# Shaping a minibinder for TOM20

The target is TOM20 from Pezizomycotina fungi, a receptor that recognizes proteins destined for mitochondria. Its binding site is largely helical, with nonpolar side chains bordered by charged residues and loops.

Target sequence: MERAVKEEAEAQGAMQREVIKKVVQQAKDEGFPTDLEDKESYFMSQVAQGEALTGEDPIEAALCFYKALKVYPQPKDLISIYDKTVPKEVLEILAEMVALDAGLKLGTFTGEGAPAESHGVE

The binder has 79 residues and meets the site with its first and third helices.

Starting design: SSMKEVLKELKELIKELKKKAKGNPELQEKLDEAESKIDDFEKNISDNDDDEDTLKVFRKYIFPILMIIAQVIWALLKQ

Backbone model:
């Protein structure tokens, strides 16, 4: 019985990872605002929606916080605040979303800089 | 404990933003409002068990403070 429970949990985890990959890719395909005022409105809307969803749908809440992070001018500061304040269930999913986005890792890690080529890999 | 780290981080961010908003009284007023909410947060939750009420603390205190801070950051980018 312990083994069957473990196998089901691993299958659910794998399925969740695939959903996470799908919704992150869909968000990237839809794109993010580039105009400064549109970024601000988008950010405020996504953080508010993420807050409202946190007790309801952890994947959708995490996606909203991820989308807000994509347009925030200082992602390192926001990640630090998220890390300390977002409930753990949502935070773990959000961390997976950030890991799938090389642009966020490089941007937050380097802090600042010209948009130079990162890798030759696609 | 974790809430005390958030409070410290928010206070430091507001201090930095007040420097950047020097000469802008409208933004200074917003930052004063954020400080007042931080004081309310600190007064009402000191040394509480953070893990059990994380969602309520986030919704009631942290989220409103973050929204004001974000408004200031976006305004500074536009000036």
């Amino acid at each position: 019985m312990e083994r069957a429970v473990k196998e089901e949990a691993e299958a659910q985890g794998a399925m969740q990872r695939e959903v996470i990959k799908k919704v992150v890719q869909q968000a990237k395909d839809e794109g993010f605002p580039t105009d400064l005022e549109d970024k601000e409105s988008y950010f405020m809307s996504q953080v508010a929606q993420g807050e409202a969803l946190t007790g309801e749908d952890p994947i959708e809440a995490a996606l909203c916080f991820y989308k807000a992070l994509k347009v925030y001018p200082q992602p390192k500061d926001l990640i630090s605040i998220y890390d300390k304040t977002v409930p753990k269930e949502v935070l773990e999913i959000l961390a997976e979303m950030v890991a799938l986005d090389a642009g966020l890792k490089l941007g937050t890690f380097t802090g600042e800089g010209a948009p130079a080529e990162s890798h030759g890999v696609e | 404990s974790s809430m005390k780290e958030v409070l410290k981080e928010l206070k430091e961010l507001i201090k930095e933003l007040k420097k950047k908003a020097k000469g802008n009284p409208e933004l200074q007023e917003k930052l004063d409002e954020a400080e007042s909410k931080i004081d309310d947060f600190e007064k009402n939750i000191s040394d509480n068990d953070d893990d059990e009420d994380t969602l309520k603390v986030f919704r009631k205190y942290i989220f409103p403070i973050l929204m004001i801070i974000a408004q200031v950051i976006w305004a500074l980018l536009k000036q």

All structures and binding effects here are inferred by computation, not observed in experiments. Each trial edits the working design, the best binder so far, and is compared with it.

## The two contact helices

Binder Glu5 rests against target Lys84. Is changing Glu5 to Lys predicted to be beneficial, detrimental or neutral?

Neutral. Lys5 makes no lasting contact, suggesting that the original one matters little. The edit is not kept.

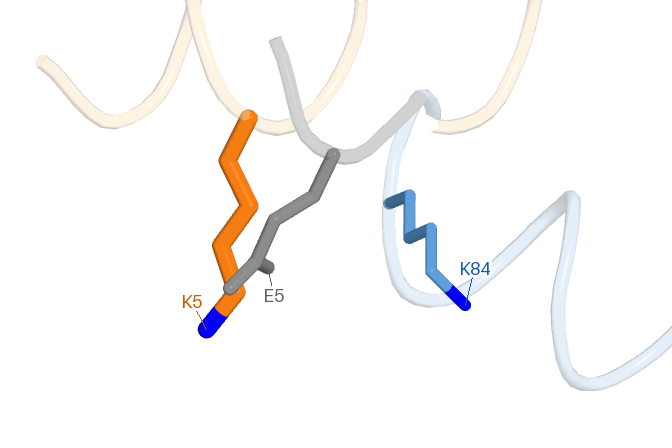
Glu5 to Lys near target Lys84, with the old side chain gray, the new one orange and target residues blue. Dashes in these pictures mark polar contacts in a single prediction; a bond that most other predictions lack is treated as absent in the text.

Binder Leu66 touches target Ile81, while Trp74 lies against target Leu36, Lys39, Glu40, Phe43, Val71 and Pro73. Is predicted binding worse or better with Leu66 to Ile and Trp74 to Phe?

Far better, and both edits carry forward. Ile66 still meets Ile81, Phe74 retains every partner but Val71, and binder Ile73 gains target Pro73. The helix may sit more snugly, though neither edit can be credited alone.

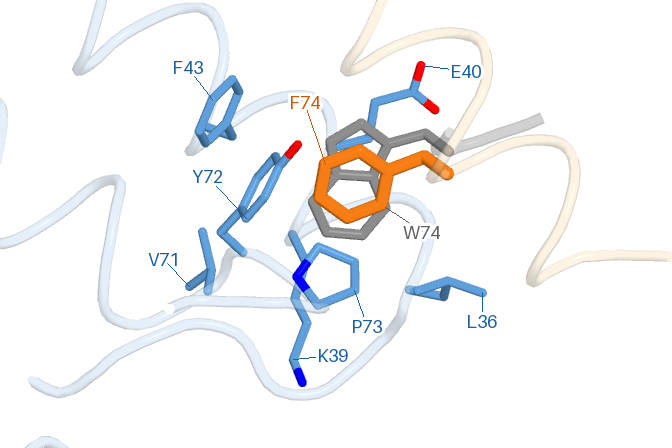
Trp74 to Phe among target Leu36, Lys39, Glu40, Phe43 and Pro73.

Binder Leu55 contacts target Thr54. Is modelled binding preserved, improved or reduced following Leu55 to Tyr?

Reduced, so Leu55 stays. Tyrosine hydrogen-bonds to the backbone of target Thr54 and reaches Pro87, but binder Arg59 loses its bonds to the target backbone, probably a poor exchange.

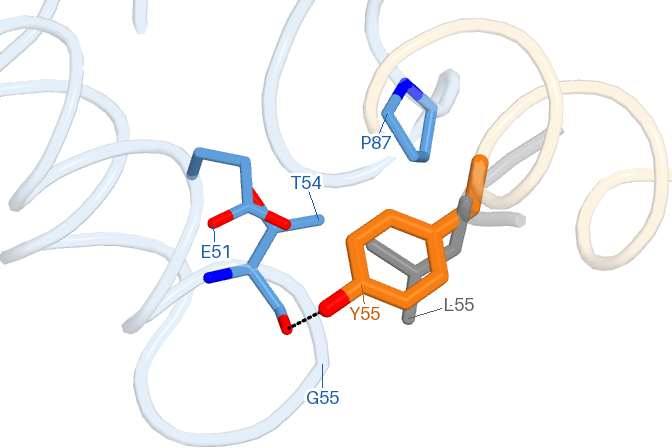
Leu55 to Tyr beside target Glu51, Thr54 and Pro87.

## The aromatic contacts

Binder Phe63 covers target Val47, Ala48 and Glu51. Is the Phe63 to Gly variant predicted to bind more strongly or weakly than the working design?

More weakly. Glycine only grazes Glu51, and binder Phe58 loses target Glu51 and Phe65. Removing the ring probably leaves a gap and loosens nearby packing.

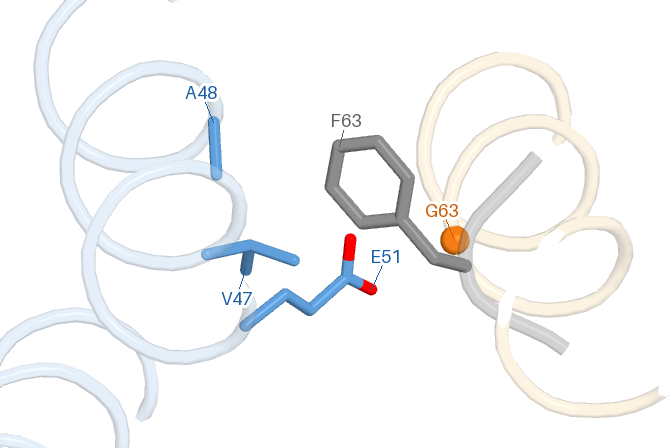
Phe63 to Gly opposite target Val47, Ala48 and Glu51.

Binder Phe74 nestles among target Leu36, Lys39, Glu40, Phe43 and Pro73. Which describes the expected effect of Phe74 to Gly: beneficial, detrimental or neutral?

Highly detrimental. The binder can no longer be placed reliably. The ring likely anchors this end of the helix, which flexible glycine may also destabilize. Both phenylalanines stay.

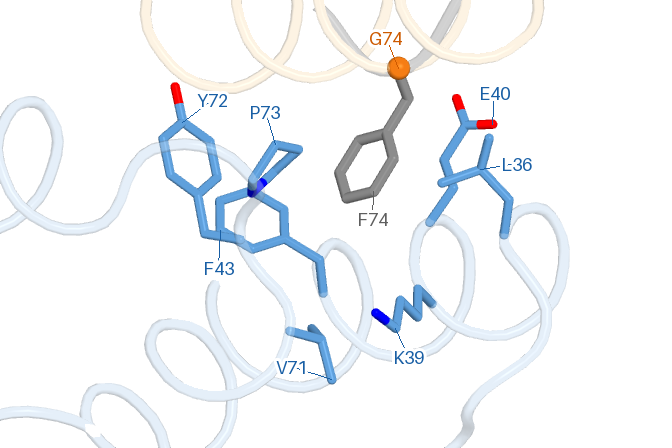
Phe74 to Gly, overlaid on the earlier design's pose, among target Leu36, Phe43 and Pro73.

## Around target Met44, Glu51 and Lys84

Binder Ser2 grazes target Lys84, and Glu9 bonds with target Ser80 and Lys84. Binder Ala70 and Ile73 touch target Phe43 and Pro73, respectively. Is computed binding worse or better with Ser2 to Met, Glu9 to Arg, Ala70 to Leu and Ile73 to Val?

Far worse, and no dependable bound arrangement emerges. Arginine might repel Lys84, or leucine crowd Phe43, but the causes cannot be separated.

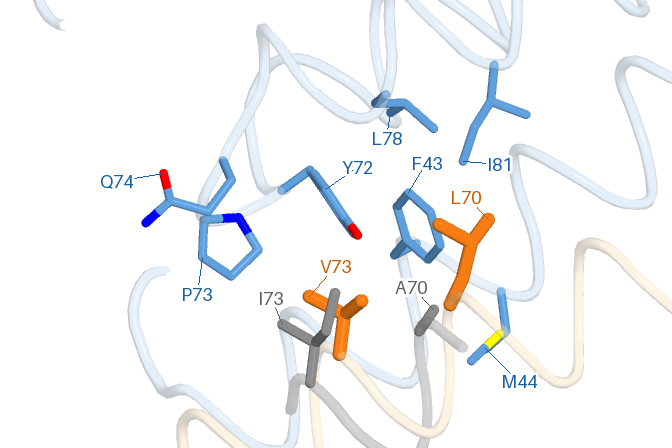
Ala70 to Leu and Ile73 to Val near target Phe43, Met44 and Pro73.

Binder Glu5 touches target Lys84, and Gln71 touches target Met44. Do Glu5 to Ser and Gln71 to Arg preserve, improve or reduce predicted binding?

They reduce it. Ser5 hydrogen-bonds to Lys84 and Arg71 retains Met44, but binder Leu55 and Phe58 lose contacts. Those distant losses may explain the decline.

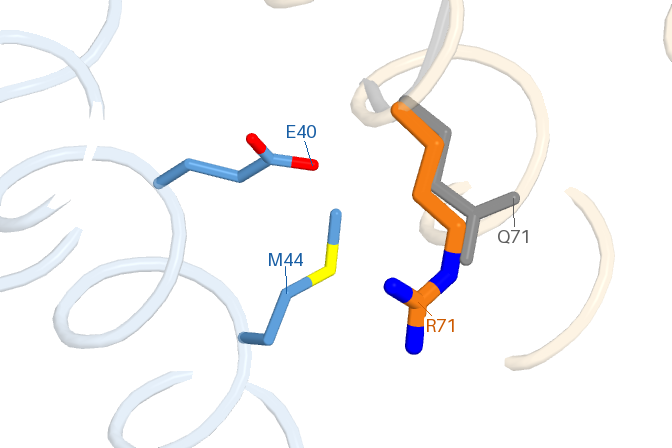
Gln71 to Arg beside target Glu40 and Met44.

Binder Glu9 bonds with target Ser80 and Lys84, Leu13 skims target Asp77 and Ile81, and Ile66 also meets Ile81. Binder Arg59 forms a salt bridge with target Glu51 and bonds to the nearby backbone. Do Glu9 to Asp, Leu13 to Ser, Arg59 to Gln and Ile66 to Asp give a stronger or weaker predicted binder?

Much weaker. Asp9 keeps only Lys84, Ser13 has no stable partner, Gln59 still meets Glu51 but loses the salt bridge and backbone bonds, and Asp66 scarcely reaches Ile81. Lost bonds and a charge facing nonpolar surface probably contribute. None of these three variants is kept.

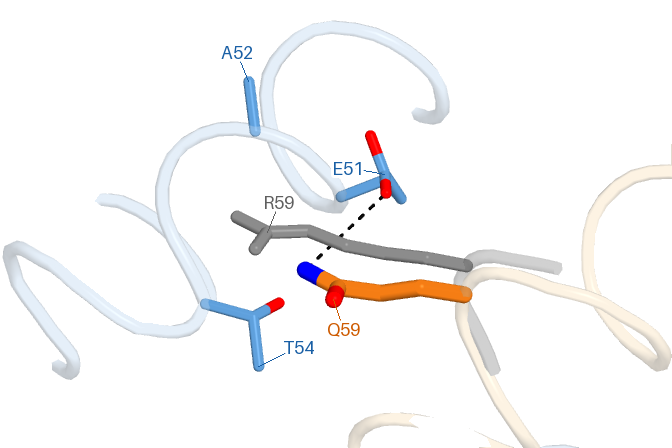
Arg59 to Gln near target Glu51, Ala52 and Thr54.

Binder Ser2 only brushes target Lys84. Is Ser2 to Met alone expected to be beneficial, detrimental or neutral?

Beneficial, and it joins the working design. Methionine lies against Lys84, plausibly covering the hydrocarbon part of that side chain, although binder Lys78 loses a salt bridge to target Glu37.

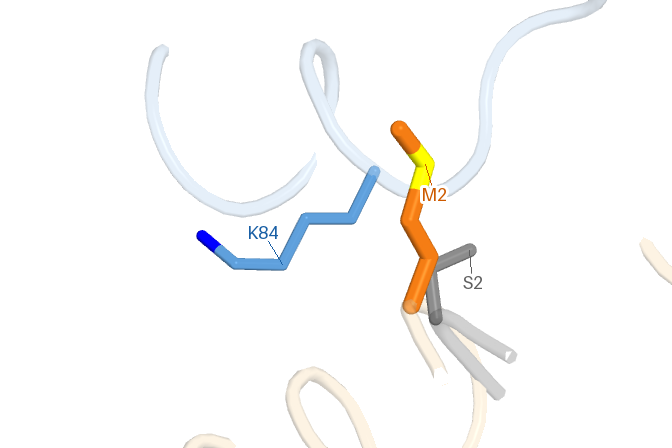
Ser2 to Met beside target Lys84.

## Along the nonpolar face

Binder Leu10 touches target Ile81; Phe63 covers target Val47, Ala48 and Glu51; Met67 meets target Met44 and Val47; and Lys78 contacts target Leu36, Glu37 and Glu40. Is modelled binding worse or better with Leu10 to Gly, Phe63 to Leu, Met67 to Ile and Lys78 to Tyr?

Far worse. Gly10 loses Ile81, Leu63 loses Ala48, Ile67 loses Val47, and Tyr78 cannot keep the Glu40 salt bridge. These losses may add up.

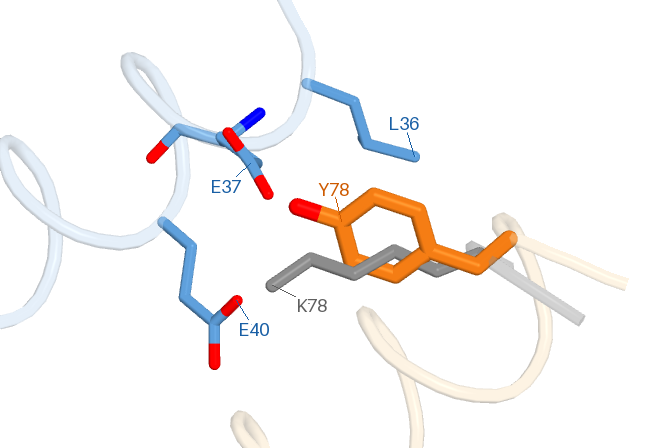
Lys78 to Tyr near target Leu36, Glu37 and Glu40.

Binder Glu5, Thr54 and Ala70 touch target Lys84, Pro87 and Phe43, respectively, while Ile69 grazes target Tyr72. Is predicted binding preserved, improved or reduced following Glu5 to Gln, Thr54 to Gln, Ile69 to Gly and Ala70 to Arg?

Greatly reduced, leaving the binder's placement uncertain. Arginine may be too bulky beside Phe43, and glycine may weaken the helix.

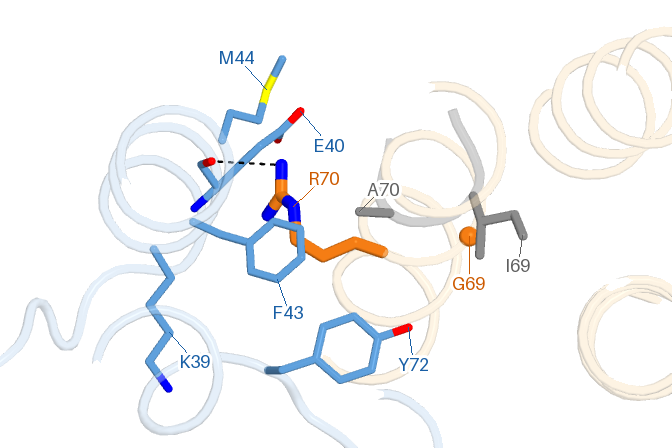
Ala70 to Arg and Ile69 to Gly near target Phe43, Met44 and Tyr72.

Binder Glu9 engages target Ser80 and Lys84; Leu55 meets target Thr54 and Pro87; Ala70 faces target Phe43; and Leu77 touches target Leu36 and Pro73. Is expected binding stronger or weaker with Glu9 to Thr, Leu55 to Lys, Ala70 to Met and Leu77 to Val?

Much weaker. Met70 reaches target Lys39, Phe43, Val71, Tyr72 and Pro73, but the binder shifts and the other edited residues largely lose contact. Bulk at position 70 may displace the helix. The working design survives all three trials unchanged.

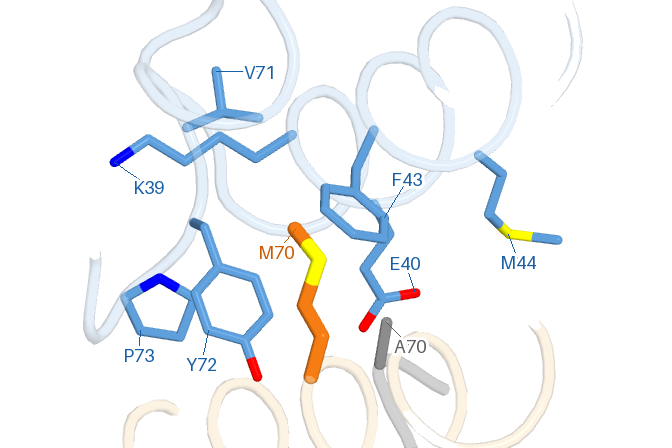
Ala70 to Met among target Lys39, Phe43, Val71, Tyr72 and Pro73.

## The edges of the site

Binder Glu9 hydrogen-bonds to target Ser80, and both lies against and pairs its charge with target Lys84. Is Glu9 to Asp alone predicted to be beneficial, detrimental or neutral?

Detrimental, so it is set aside. Only the salt bridge survives, suggesting that the shorter acid lacks reach in these surroundings.

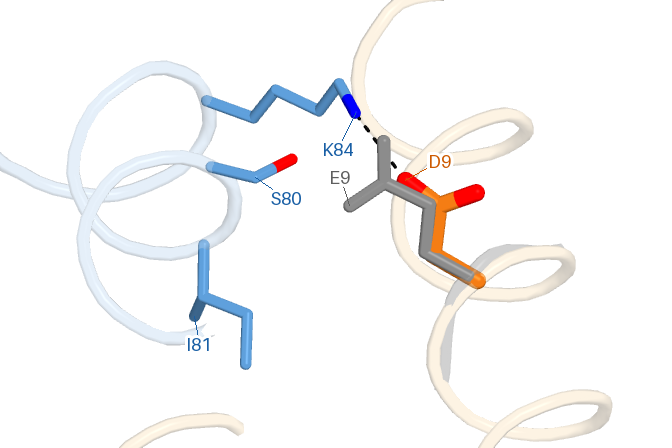
Glu9 to Asp near target Ser80, Ile81 and Lys84.

Binder Glu9 holds those same partners, while Lys78 touches target Leu36 and Glu37 and pairs with Glu40. Is computed binding worse or better with Glu9 to Asp and Lys78 to Arg?

Far worse, and the pair is dropped. Both salt bridges persist, but Asp9 loses Ser80 and Arg78 loses Glu37. Comparison with the previous trial suggests that arginine adds a cost despite conserving charge.

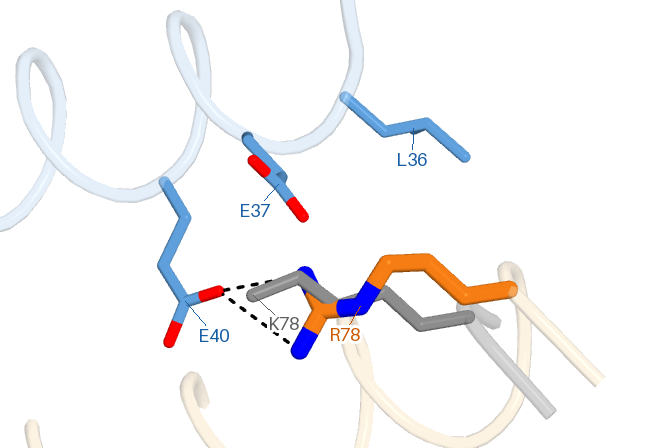
Lys78 to Arg beside target Leu36, Glu37 and Glu40.

Binder Ile38, in the second helix, has no regular target partner, while Ile73 touches target Pro73. Do Ile38 to Val and Ile73 to Val preserve, improve or reduce modelled binding?

They preserve it, and the working design stands. Val38 remains uninvolved, and Val73 meets target Tyr72 as well as Pro73, so a smaller branched residue seems tolerated.

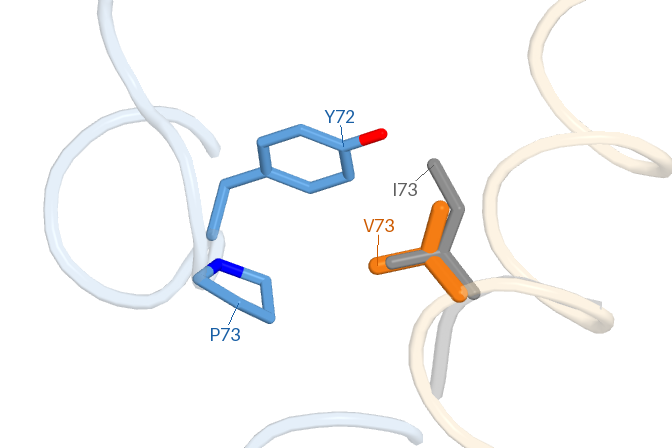
Ile73 to Val against target Tyr72 and Pro73.

Binder Leu13 now lacks a consistent target contact. Is the Leu13 to Ile variant a stronger or weaker predicted binder?

Neither; it is about level and is not adopted. Ile13 reaches target Asp77, but nonpolar contact with an acid may offer little.

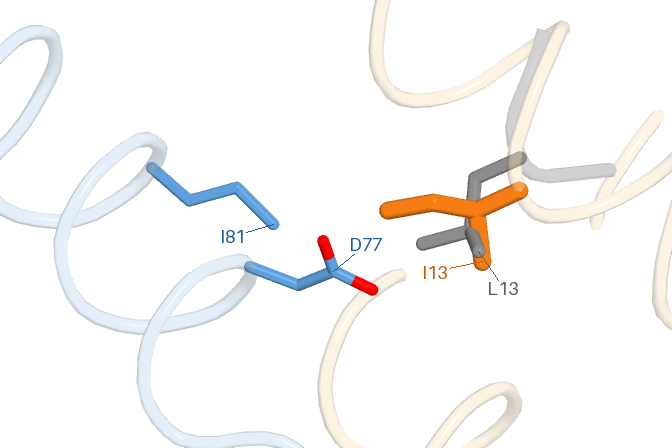
Leu13 to Ile near target Asp77 and Ile81.

Binder Gln71 rests on target Met44. Is the expected effect of Gln71 to Lys beneficial, detrimental or neutral?

Highly detrimental, so Gln71 stays. Lysine retains Met44, but binder Glu9 loses its bond to target Ser80, and binder Thr54 and Leu55 lose contacts. Together with the arginine trial, this suggests that positive charge is unwelcome here, though the local contacts do not show why.

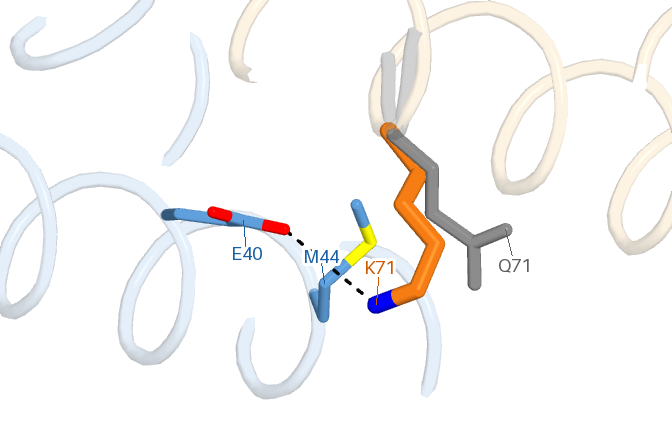
Gln71 to Lys beside target Glu40 and Met44.

Binder Val6 touches target Lys84 and Thr85, Glu9 engages target Ser80 and Lys84, Leu13 has no firm partner, and Ile73 meets target Pro73. Is predicted binding worse or better with Val6 to Ala, Glu9 to Asp, Leu13 to Ile and Ile73 to Val?

Better, and all four are kept. Ala6 retains Lys84, Asp9 holds both Ser80 and Lys84, Ile13 reaches target Asp77 and Ile81, and Val73 adds target Tyr72. Binder Met3 gains target Thr85. The smaller alanine may let the first helix settle close enough for aspartate, but no trial tests it alone.

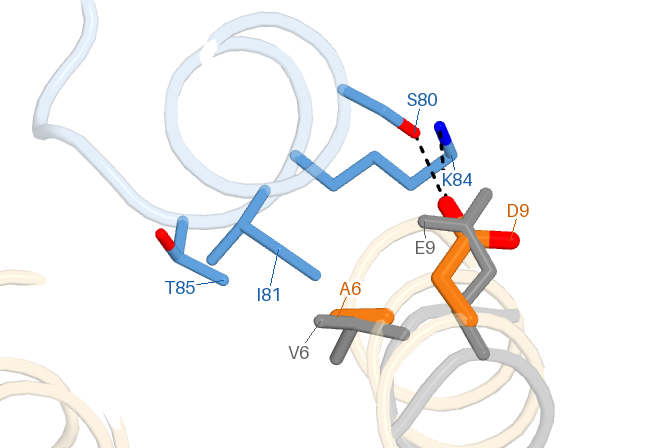
Glu9 to Asp and Val6 to Ala near target Ser80, Ile81, Lys84 and Thr85.

## The whole interface

This working design is the best overall and is predicted to bind far better than the start. It carries Ser2 to Met, Val6 to Ala, Glu9 to Asp, Leu13 to Ile, Leu66 to Ile, Ile73 to Val and Trp74 to Phe.

Final design: SMMKEALKDLKEIIKELKKKAKGNPELQEKLDEAESKIDDFEKNISDNDDDEDTLKVFRKYIFPIIMIIAQVVFALLKQ

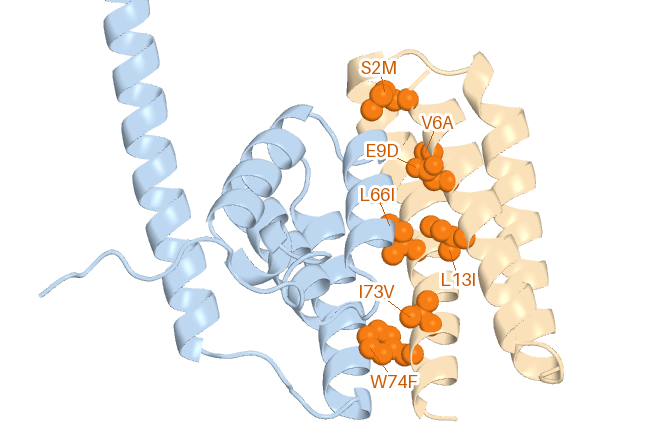
The final complex, with the target pale blue, the binder pale orange and side chains changed from the start as orange spheres.

The predictions favor a third helix with aromatic anchors: Phe63 over target Val47 and Ala48, and Phe74 among target Leu36, Phe43 and Pro73. Between them, the best design has nonpolar Ile66 and Met67 and a small Ala70. On either side, binder Arg59 and Lys78 pair with target Glu51 and Glu40.

On the first helix, they favor Met2 against target Lys84 and an acid at position 9 that reaches both target Ser80 and Lys84, which aspartate manages only with accompanying edits. They disfavor stripping the aromatic anchors, tyrosine at 55 and positive charge at 71. Bulk at 70 and replacements for Lys78 also look risky, although these appear only alongside other edits.